Client: A tyrosine on one strand of my target sits among several antibody side chains, and I want to understand the site around it. The target is a Pseudomonas filamentous hemagglutinin N-terminal domain-containing protein.

Its sequence is: GSGLSHNKFSDYNVGQQGVILNNATGRTQETQLGGIILGNPNLGGRAANVILNEVNGGSPSQLKGYTEVAGQSAHVIVANPYGVSCNGCGFINTPKATLTTGKPVVRV

My starting antibody Fv is: VH: EVQLVQSGAEVKKPGSSVKVSCKASGYTFTKYFMHWVRQAPGQGLEWIGEILPAYGETKYNQKFKDRATLTVDKSTSTAYMELSSLRSEDTAVYYCARAGPPRFFLYMDVWGQGTLVTVSS VL: DIQMTQSPSSVSASVGDRVTITCKASQSIDDNLAWYQQKPGKSPKLLIYKVGNLQSGVPSRFSDSGSGTDFTLTISSLQPEDFATYFCQQAEETPLTFGGGTKVEIK

Modelled complex:
Amino acid sequence: GSGLSHNKFSDYNVGQQGVILNNATGRTQETQLGGIILGNPNLGGRAANVILNEVNGGSPSQLKGYTEVAGQSAHVIVANPYGVSCNGCGFINTPKATLTTGKPVVRV
Amino acid sequence: EVQLVQSGAEVKKPGSSVKVSCKASGYTFTKYFMHWVRQAPGQGLEWIGEILPAYGETKYNQKFKDRATLTVDKSTSTAYMELSSLRSEDTAVYYCARAGPPRFFLYMDVWGQGTLVTVSS
Amino acid sequence: DIQMTQSPSSVSASVGDRVTITCKASQSIDDNLAWYQQKPGKSPKLLIYKVGNLQSGVPSRFSDSGSGTDFTLTISSLQPEDFATYFCQQAEETPLTFGGGTKVEIK
């Protein structure tokens, strides 16, 4: 497969409690922010290498807490043409995080 | 039993640095955030920052960002707080405090005994 | 930063009294507030977190209430071991900030 999880949002913000991006292929998964969670049934047994969060709703994204990748580590992208601010944000279990105002172009 | 045991009191001169240690036991060190908080004599509490031992991720109170450094040694389950360019107003008791469980990691449920750092000429 | 204003700064009370301490946030923190107890020479001890959640081992005479900006800690019947300083802490955003403390003293 492509190794890409492409998520589309009207609004995307991360509060102080954080957000968990579920990239776990097992039945359960331990996380730092939320304890034990169920694995992601939509992965079909194949974890993503890149998780792209594309935001198109006209409001900037405010990242005030941690974003955690549950399961296999993955590159996290937050793309919002209306802006992304990191005010005390951070990332858990990711080799790289990209915050951009560019519109992503995905090629399969 | 969950315990946080801190290093002993320090007397320092202005301009120097101090490094306080916090040895954790009785729980899985890498699964909980560690906070650092100080209390000047007769004063309230002031948050310095936090660290997630599994990944070394840190967040600092902006007041301390240029002078404080939080680290961990996972092999010894020990957290460290280093404060540089000490001034007399840095005289305080410094605490490490373990975060609460997931979803409650911005609360501090177990505290070390405190380390008095005195900065005087 | 969210400022936490605590009142009164001290309370003089007798064993058996009902004691009420207030804490006010400079902006809404929903229910993201904790209370700590600190005795002289000791580290703080968590009493209540995320309004209404009593920490294990804390007596039921301790309760809190509030949401938004105004919060209250109540000790329903003061005991000798309750003479201490009490701090509130907001957990809505970093930097985490504390109230200035309320000292509960023997009358």

Consultant: That is target Tyr66, met by heavy-chain Phe33, Glu50 and Lys59. Numbering runs sequentially along each chain, rather than by an antibody scheme. Every structure and binding effect we discuss is a computed prediction, not an experimental finding.

Client: Each candidate is compared with the baseline, the best design so far. Categorise light-chain T94R: affinity-enhancing, affinity-reducing or affinity-neutral.

Consultant: Affinity-enhancing, by prediction. In CDR-L3, Thr94 only grazes target Gln16, whereas arginine hydrogen-bonds to it. Heavy-chain Lys59 also gains a hydrogen bond to the backbone of target Cys89. A longer side chain probably helps by reaching the target's loop. T94R joins the baseline.

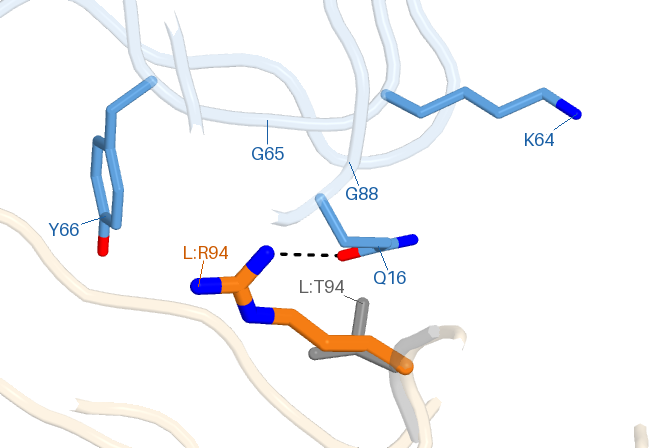
Light-chain T94R near target Gln16 and Tyr66, with the old side chain gray, the new one orange and target residues blue. These views use one predicted model apiece and draw its polar contacts as dashes; the description keeps to bonds found in a majority of the models.

Client: Is heavy-chain E57V an upgrade over the baseline?

Consultant: No, it's a predicted sideways move. Glutamate and valine both rest against target Tyr66 from CDR-H2. Elsewhere, contacts form with target Gly65 and Gln17, while a hydrogen bond to target Gln32 disappears. Removing the charge brings no net gain in this setting, so the baseline stands.

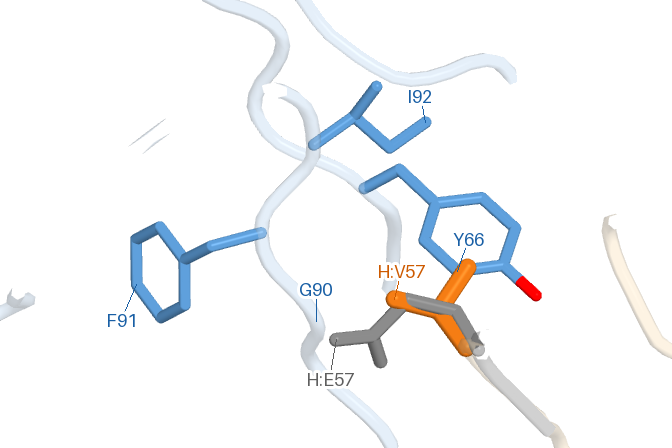
Heavy-chain E57V beside target Tyr66, Gly90, Phe91 and Ile92.

Client: With heavy-chain E57M, would binding suffer?

Consultant: No, it is expected to hold steady. Methionine keeps glutamate's contact with target Tyr66 and stretches across target Gly90, Phe91 and Ile92. A flexible, nonpolar chain looks suited to that strand, but the wider contact earns nothing, and the substitution is set aside.

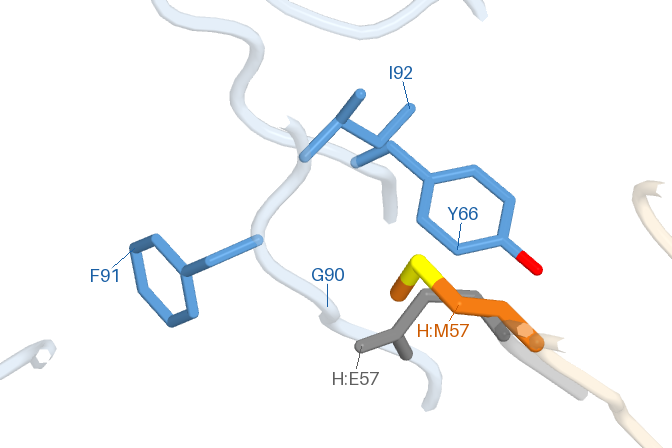
Heavy-chain E57M with target Tyr66 and Gly90 through Ile92.

Client: Is light-chain R94Y something I'd regret ordering?

Consultant: Not really; predicted binding is about the same. Tyrosine lies against target Gln16 where arginine hydrogen-bonds to it, and a few other contacts shift. This suggests that reach matters more here than positive charge. Arginine stays.

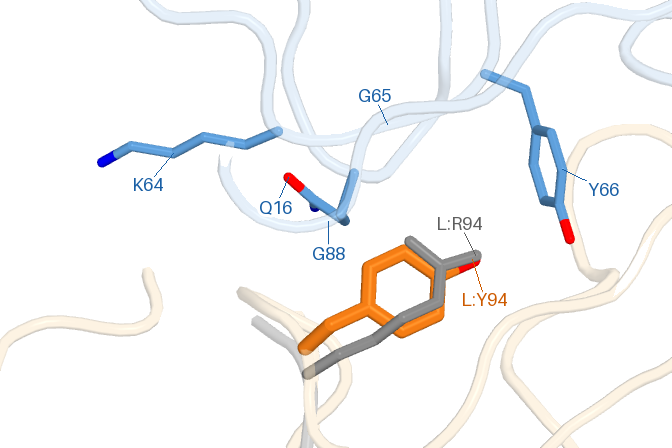
Light-chain R94Y near target Gln16, Lys64 and Tyr66.

Client: How would you categorise heavy-chain F105D?

Consultant: Affinity-reducing, in the model. In CDR-H3, Phe105 presses against target Gln17 and Leu33, while aspartate scarcely reaches the leucine. Light-chain Glu93 and Arg94 also lose contact with target Gln16, although light-chain Glu92 gains a salt bridge to target Lys64. A short, charged group is probably a poor replacement for a ring beside leucine, so phenylalanine remains.

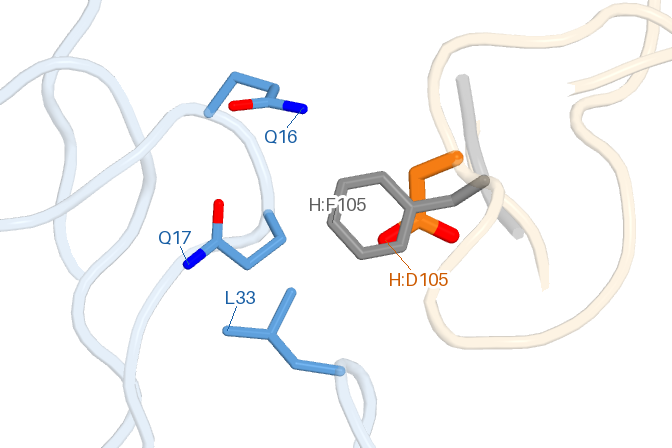
Heavy-chain F105D with target Gln16, Gln17 and Leu33.

Client: Is heavy-chain K59Q an upgrade?

Consultant: Yes, it's a predicted upgrade. Like lysine, glutamine at this CDR-H2 position sits against target Tyr66 and Gly88 and hydrogen-bonds to the backbone of target Cys89. Some contacts elsewhere vanish, including the light-chain Arg94 bond to target Gln16, so contacts don't explain the gain. Perhaps a neutral donor costs less to take out of water than a charged one. K59Q joins T94R in the baseline.

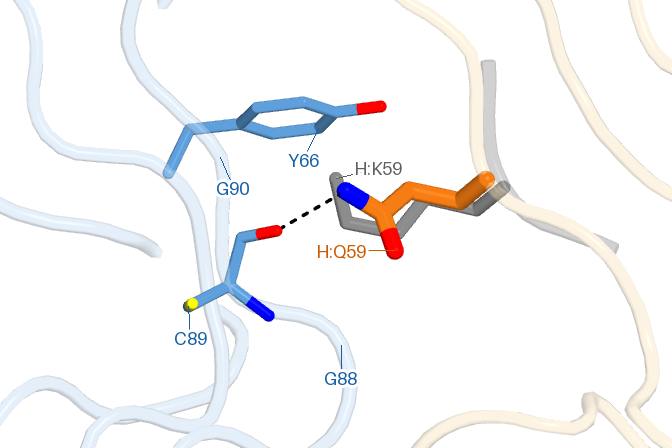
Heavy-chain K59Q beside target Tyr66, Gly88 and Cys89.

Client: Would binding suffer with heavy-chain K31T?

Consultant: No, the model has it holding steady. In CDR-H1, Lys31 forms a salt bridge with target Glu30; threonine gives that up and merely brushes target Gln32. The bridge seems to contribute little, as is common when water competes for both charges. The baseline keeps lysine.

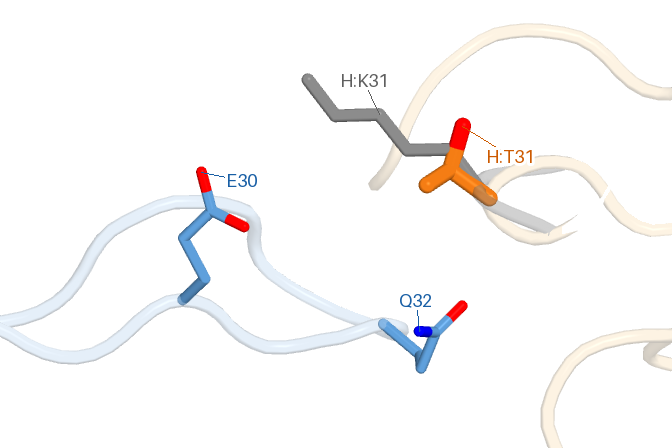
Heavy-chain K31T with target Glu30 and Gln32.

Client: Would I regret ordering heavy-chain Y55L?

Consultant: Probably; predicted binding gets worse. From CDR-H2, Tyr55 spans target Gln32, Ile92 and Asn93, but leucine retains only the isoleucine. A new salt bridge between light-chain Glu93 and target Lys64 doesn't compensate. The patch appears to favor a broad, flat side chain, and tyrosine stays.

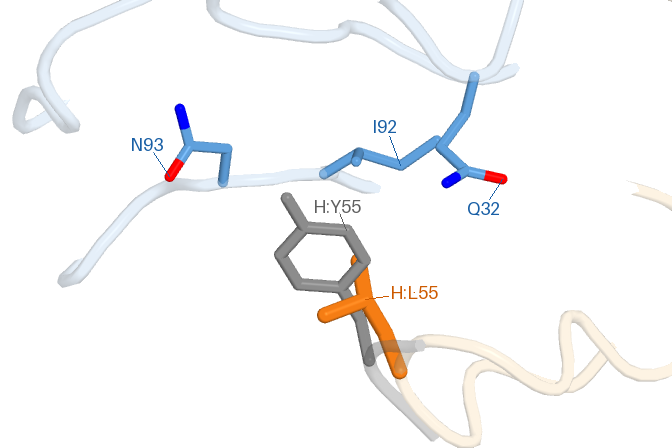
Heavy-chain Y55L against target Gln32, Ile92 and Asn93.

Client: Which category does light-chain E93D fall into?

Consultant: Affinity-reducing, as computed. In CDR-L3, Glu93 only skims target Gln16 and Lys64. Aspartate hydrogen-bonds to that glutamine, and the backbone of heavy-chain Thr30 regains its bond to target Gln32. These contacts don't account for the loss, and they show why an added hydrogen bond is no guarantee. Glutamate is retained.

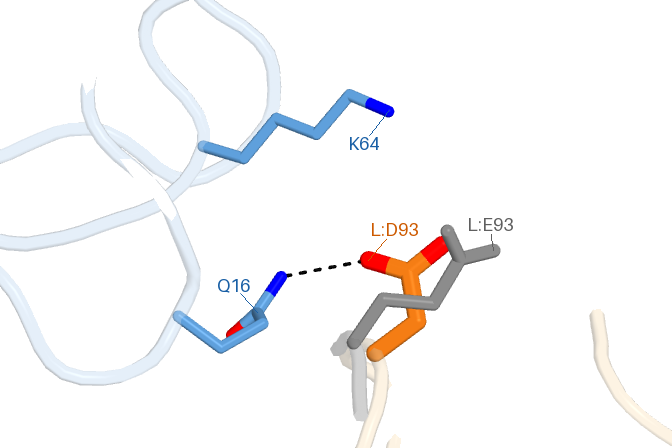
Light-chain E93D near target Gln16 and Lys64.

Client: Does heavy-chain Y55F improve on the baseline?

Consultant: No, it's modelled as a sideways move. Phenylalanine covers target Gln32, Ile92 and Asn93 just as tyrosine does. Taken with the leucine candidate, this suggests that the aromatic ring does the work and the hydroxyl is dispensable. The baseline is unchanged.

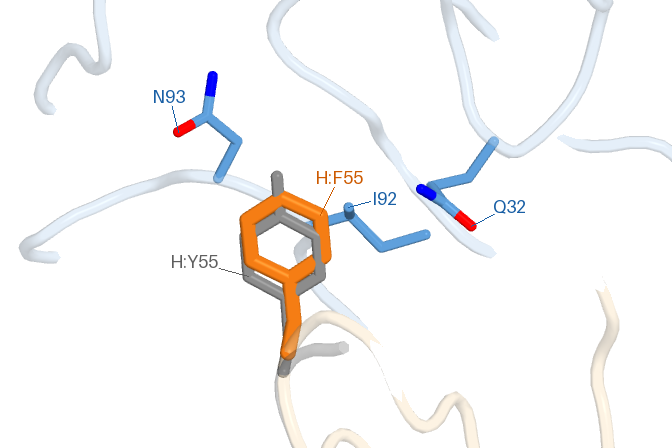
Heavy-chain Y55F against target Gln32, Ile92 and Asn93.

Client: If heavy-chain E50D were made, would binding suffer?

Consultant: Yes, it is predicted to suffer. In CDR-H2, Glu50 both touches target Tyr66 and hydrogen-bonds to it. Aspartate makes no consistent target contact, and gains elsewhere at target Gln16 and Gln32 don't offset that. It has the same charge but is one carbon shorter, so it probably can't reach the tyrosine's hydroxyl. Glutamate stays.

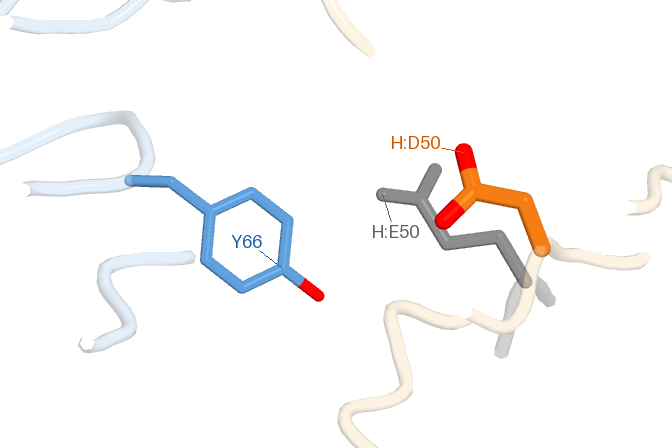
Heavy-chain E50D beside target Tyr66.

Client: Is heavy-chain T30S an order I'd regret?

Consultant: Not really; computed binding is essentially unchanged. Either residue at this CDR-H1 position makes only glancing contact with target Gln32, so threonine's extra methyl group seems to have little to do. Serine isn't carried forward.

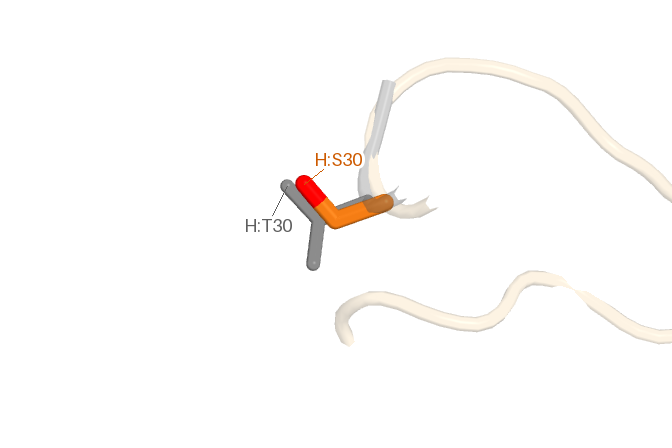
Heavy-chain T30S, with no target residue close enough to be drawn.

Client: Categorise heavy-chain P102N for me.

Consultant: Affinity-neutral, by prediction. In CDR-H3, Pro102 nestles against target Gly34 and Gly35. Asparagine keeps the first contact and hydrogen-bonds to the backbone of the second glycine. Glycines leave their backbone accessible, and the polar contact may roughly repay the lost packing. Proline remains.

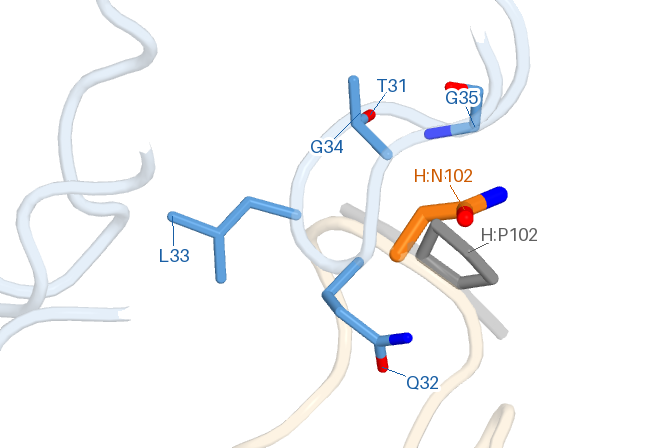
Heavy-chain P102N alongside target Thr31 through Gly35.

Client: Is light-chain E93P an upgrade?

Consultant: No, it's a large predicted downgrade. Glutamate has only faint contact with target Gln16 and Lys64, yet with proline the antibody can't be placed reliably on the target, leaving no new contacts to interpret. Proline restricts the backbone and removes its amide hydrogen, so it may distort CDR-L3. Sensitivity to loop shape could also fit the aspartate result. The baseline stands.

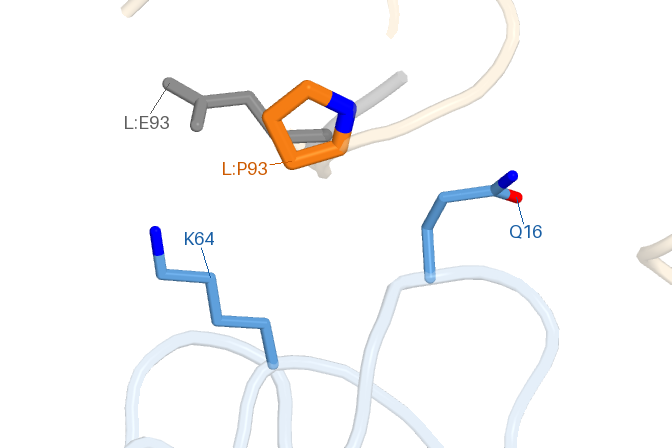
Light-chain E93P, laid onto the baseline's pose, near target Gln16 and Lys64.

Client: If heavy-chain E57V were made on the current baseline, would binding suffer?

Consultant: No, predicted binding actually improves. Valine rests on target Tyr66 as glutamate does, so the contacts offer no explanation. The only sequence difference from the earlier valine candidate is heavy-chain K59Q. Possibly the lysine balances the nearby glutamate's charge, and without it a nonpolar residue suits the ring better. E57V enters the baseline.

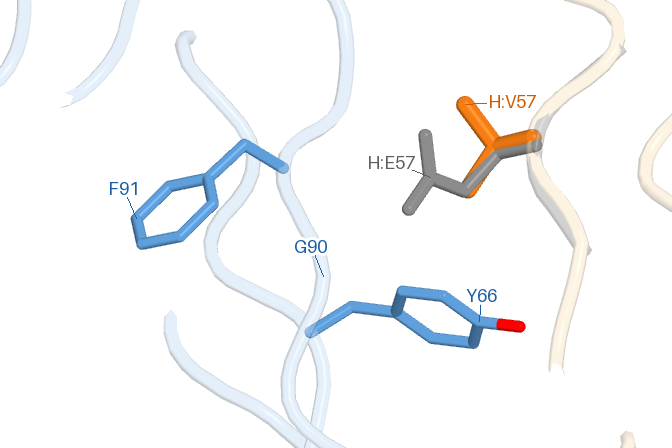
Heavy-chain E57V beside target Tyr66, Gly90 and Phe91.

Client: Would I regret heavy-chain Q59H?

Consultant: Probably; modelled binding gets worse. Histidine still meets target Gly88 but loses glutamine's packing with target Tyr66 and its bond to the backbone of target Cys89. Light-chain Arg94 picks up contact with that tyrosine without making up the loss. A rigid ring likely can't position its donor as flexible glutamine or lysine can. Glutamine stays.

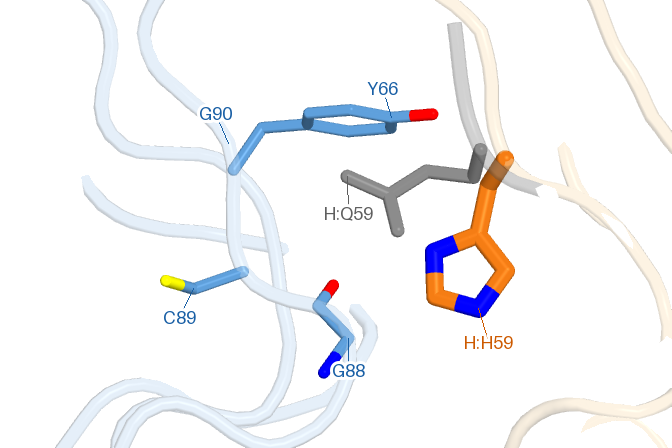
Heavy-chain Q59H with target Tyr66, Gly88 and Cys89.

Client: Is light-chain A91V affinity-enhancing, reducing or neutral?

Consultant: Affinity-neutral, in the prediction. Alanine and valine alike hardly reach target Gln16 from CDR-L3. A salt bridge appears between light-chain Glu93 and target Lys64, with no evident benefit. The extra bulk seems tolerated, but the baseline keeps alanine.

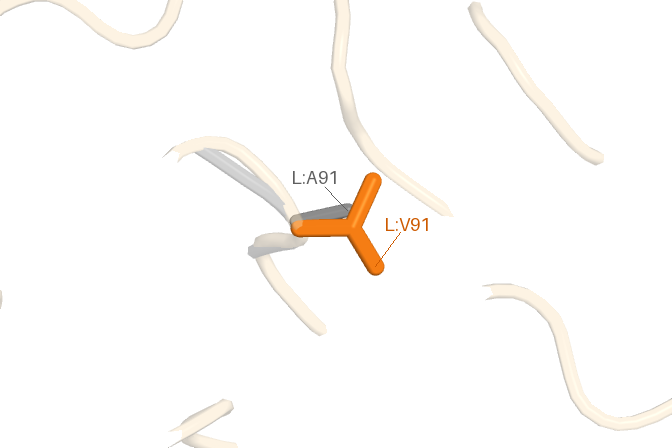
Light-chain A91V, with no target residue near enough to be shown.

Client: Which design comes out best overall?

Consultant: The one carrying light-chain T94R and heavy-chain E57V+K59Q. It is predicted to bind far better than the start, with moderate confidence in the modelled interface.

Its sequence is: VH: EVQLVQSGAEVKKPGSSVKVSCKASGYTFTKYFMHWVRQAPGQGLEWIGEILPAYGVTQYNQKFKDRATLTVDKSTSTAYMELSSLRSEDTAVYYCARAGPPRFFLYMDVWGQGTLVTVSS VL: DIQMTQSPSSVSASVGDRVTITCKASQSIDDNLAWYQQKPGKSPKLLIYKVGNLQSGVPSRFSDSGSGTDFTLTISSLQPEDFATYFCQQAEERPLTFGGGTKVEIK

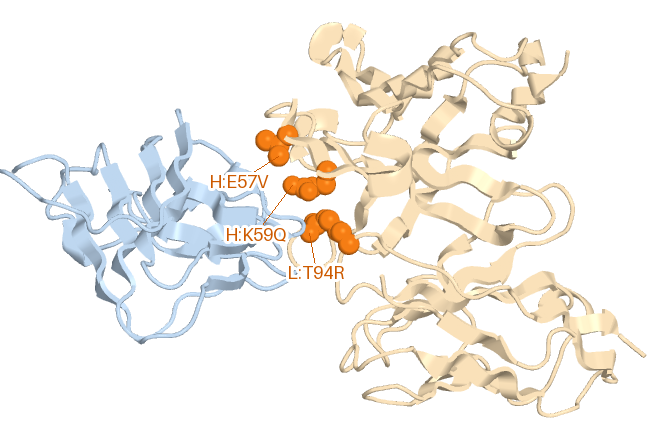
The whole final complex, with the target pale blue, the binder pale orange and side chains that differ from the start as orange spheres.

Client: What does this target want from a binder?

Consultant: The predictions favor surrounding target Tyr66 with a full-length glutamate at heavy-chain 50, a flexible neutral donor at heavy-chain 59 and, once that glutamine is present, valine at heavy-chain 57. They favor aromatic rings at heavy-chain 55, over target Ile92 and its neighbors, and heavy-chain 105, beside target Leu33. Light-chain 94 does better with a large side chain, either arginine or tyrosine.

Heavy-chain Phe33, Leu52, Arg103 and Leu106 also line the interface, though no candidate probes them. Heavy-chain 30, 31 and 102 and light-chain 91 tolerate the substitutions discussed.

The predictions argue against shortening heavy-chain Glu50, putting histidine at heavy-chain 59, or giving up either ring. They also favor leaving light-chain Glu93 alone despite its slight contact: avoid aspartate there, and above all proline.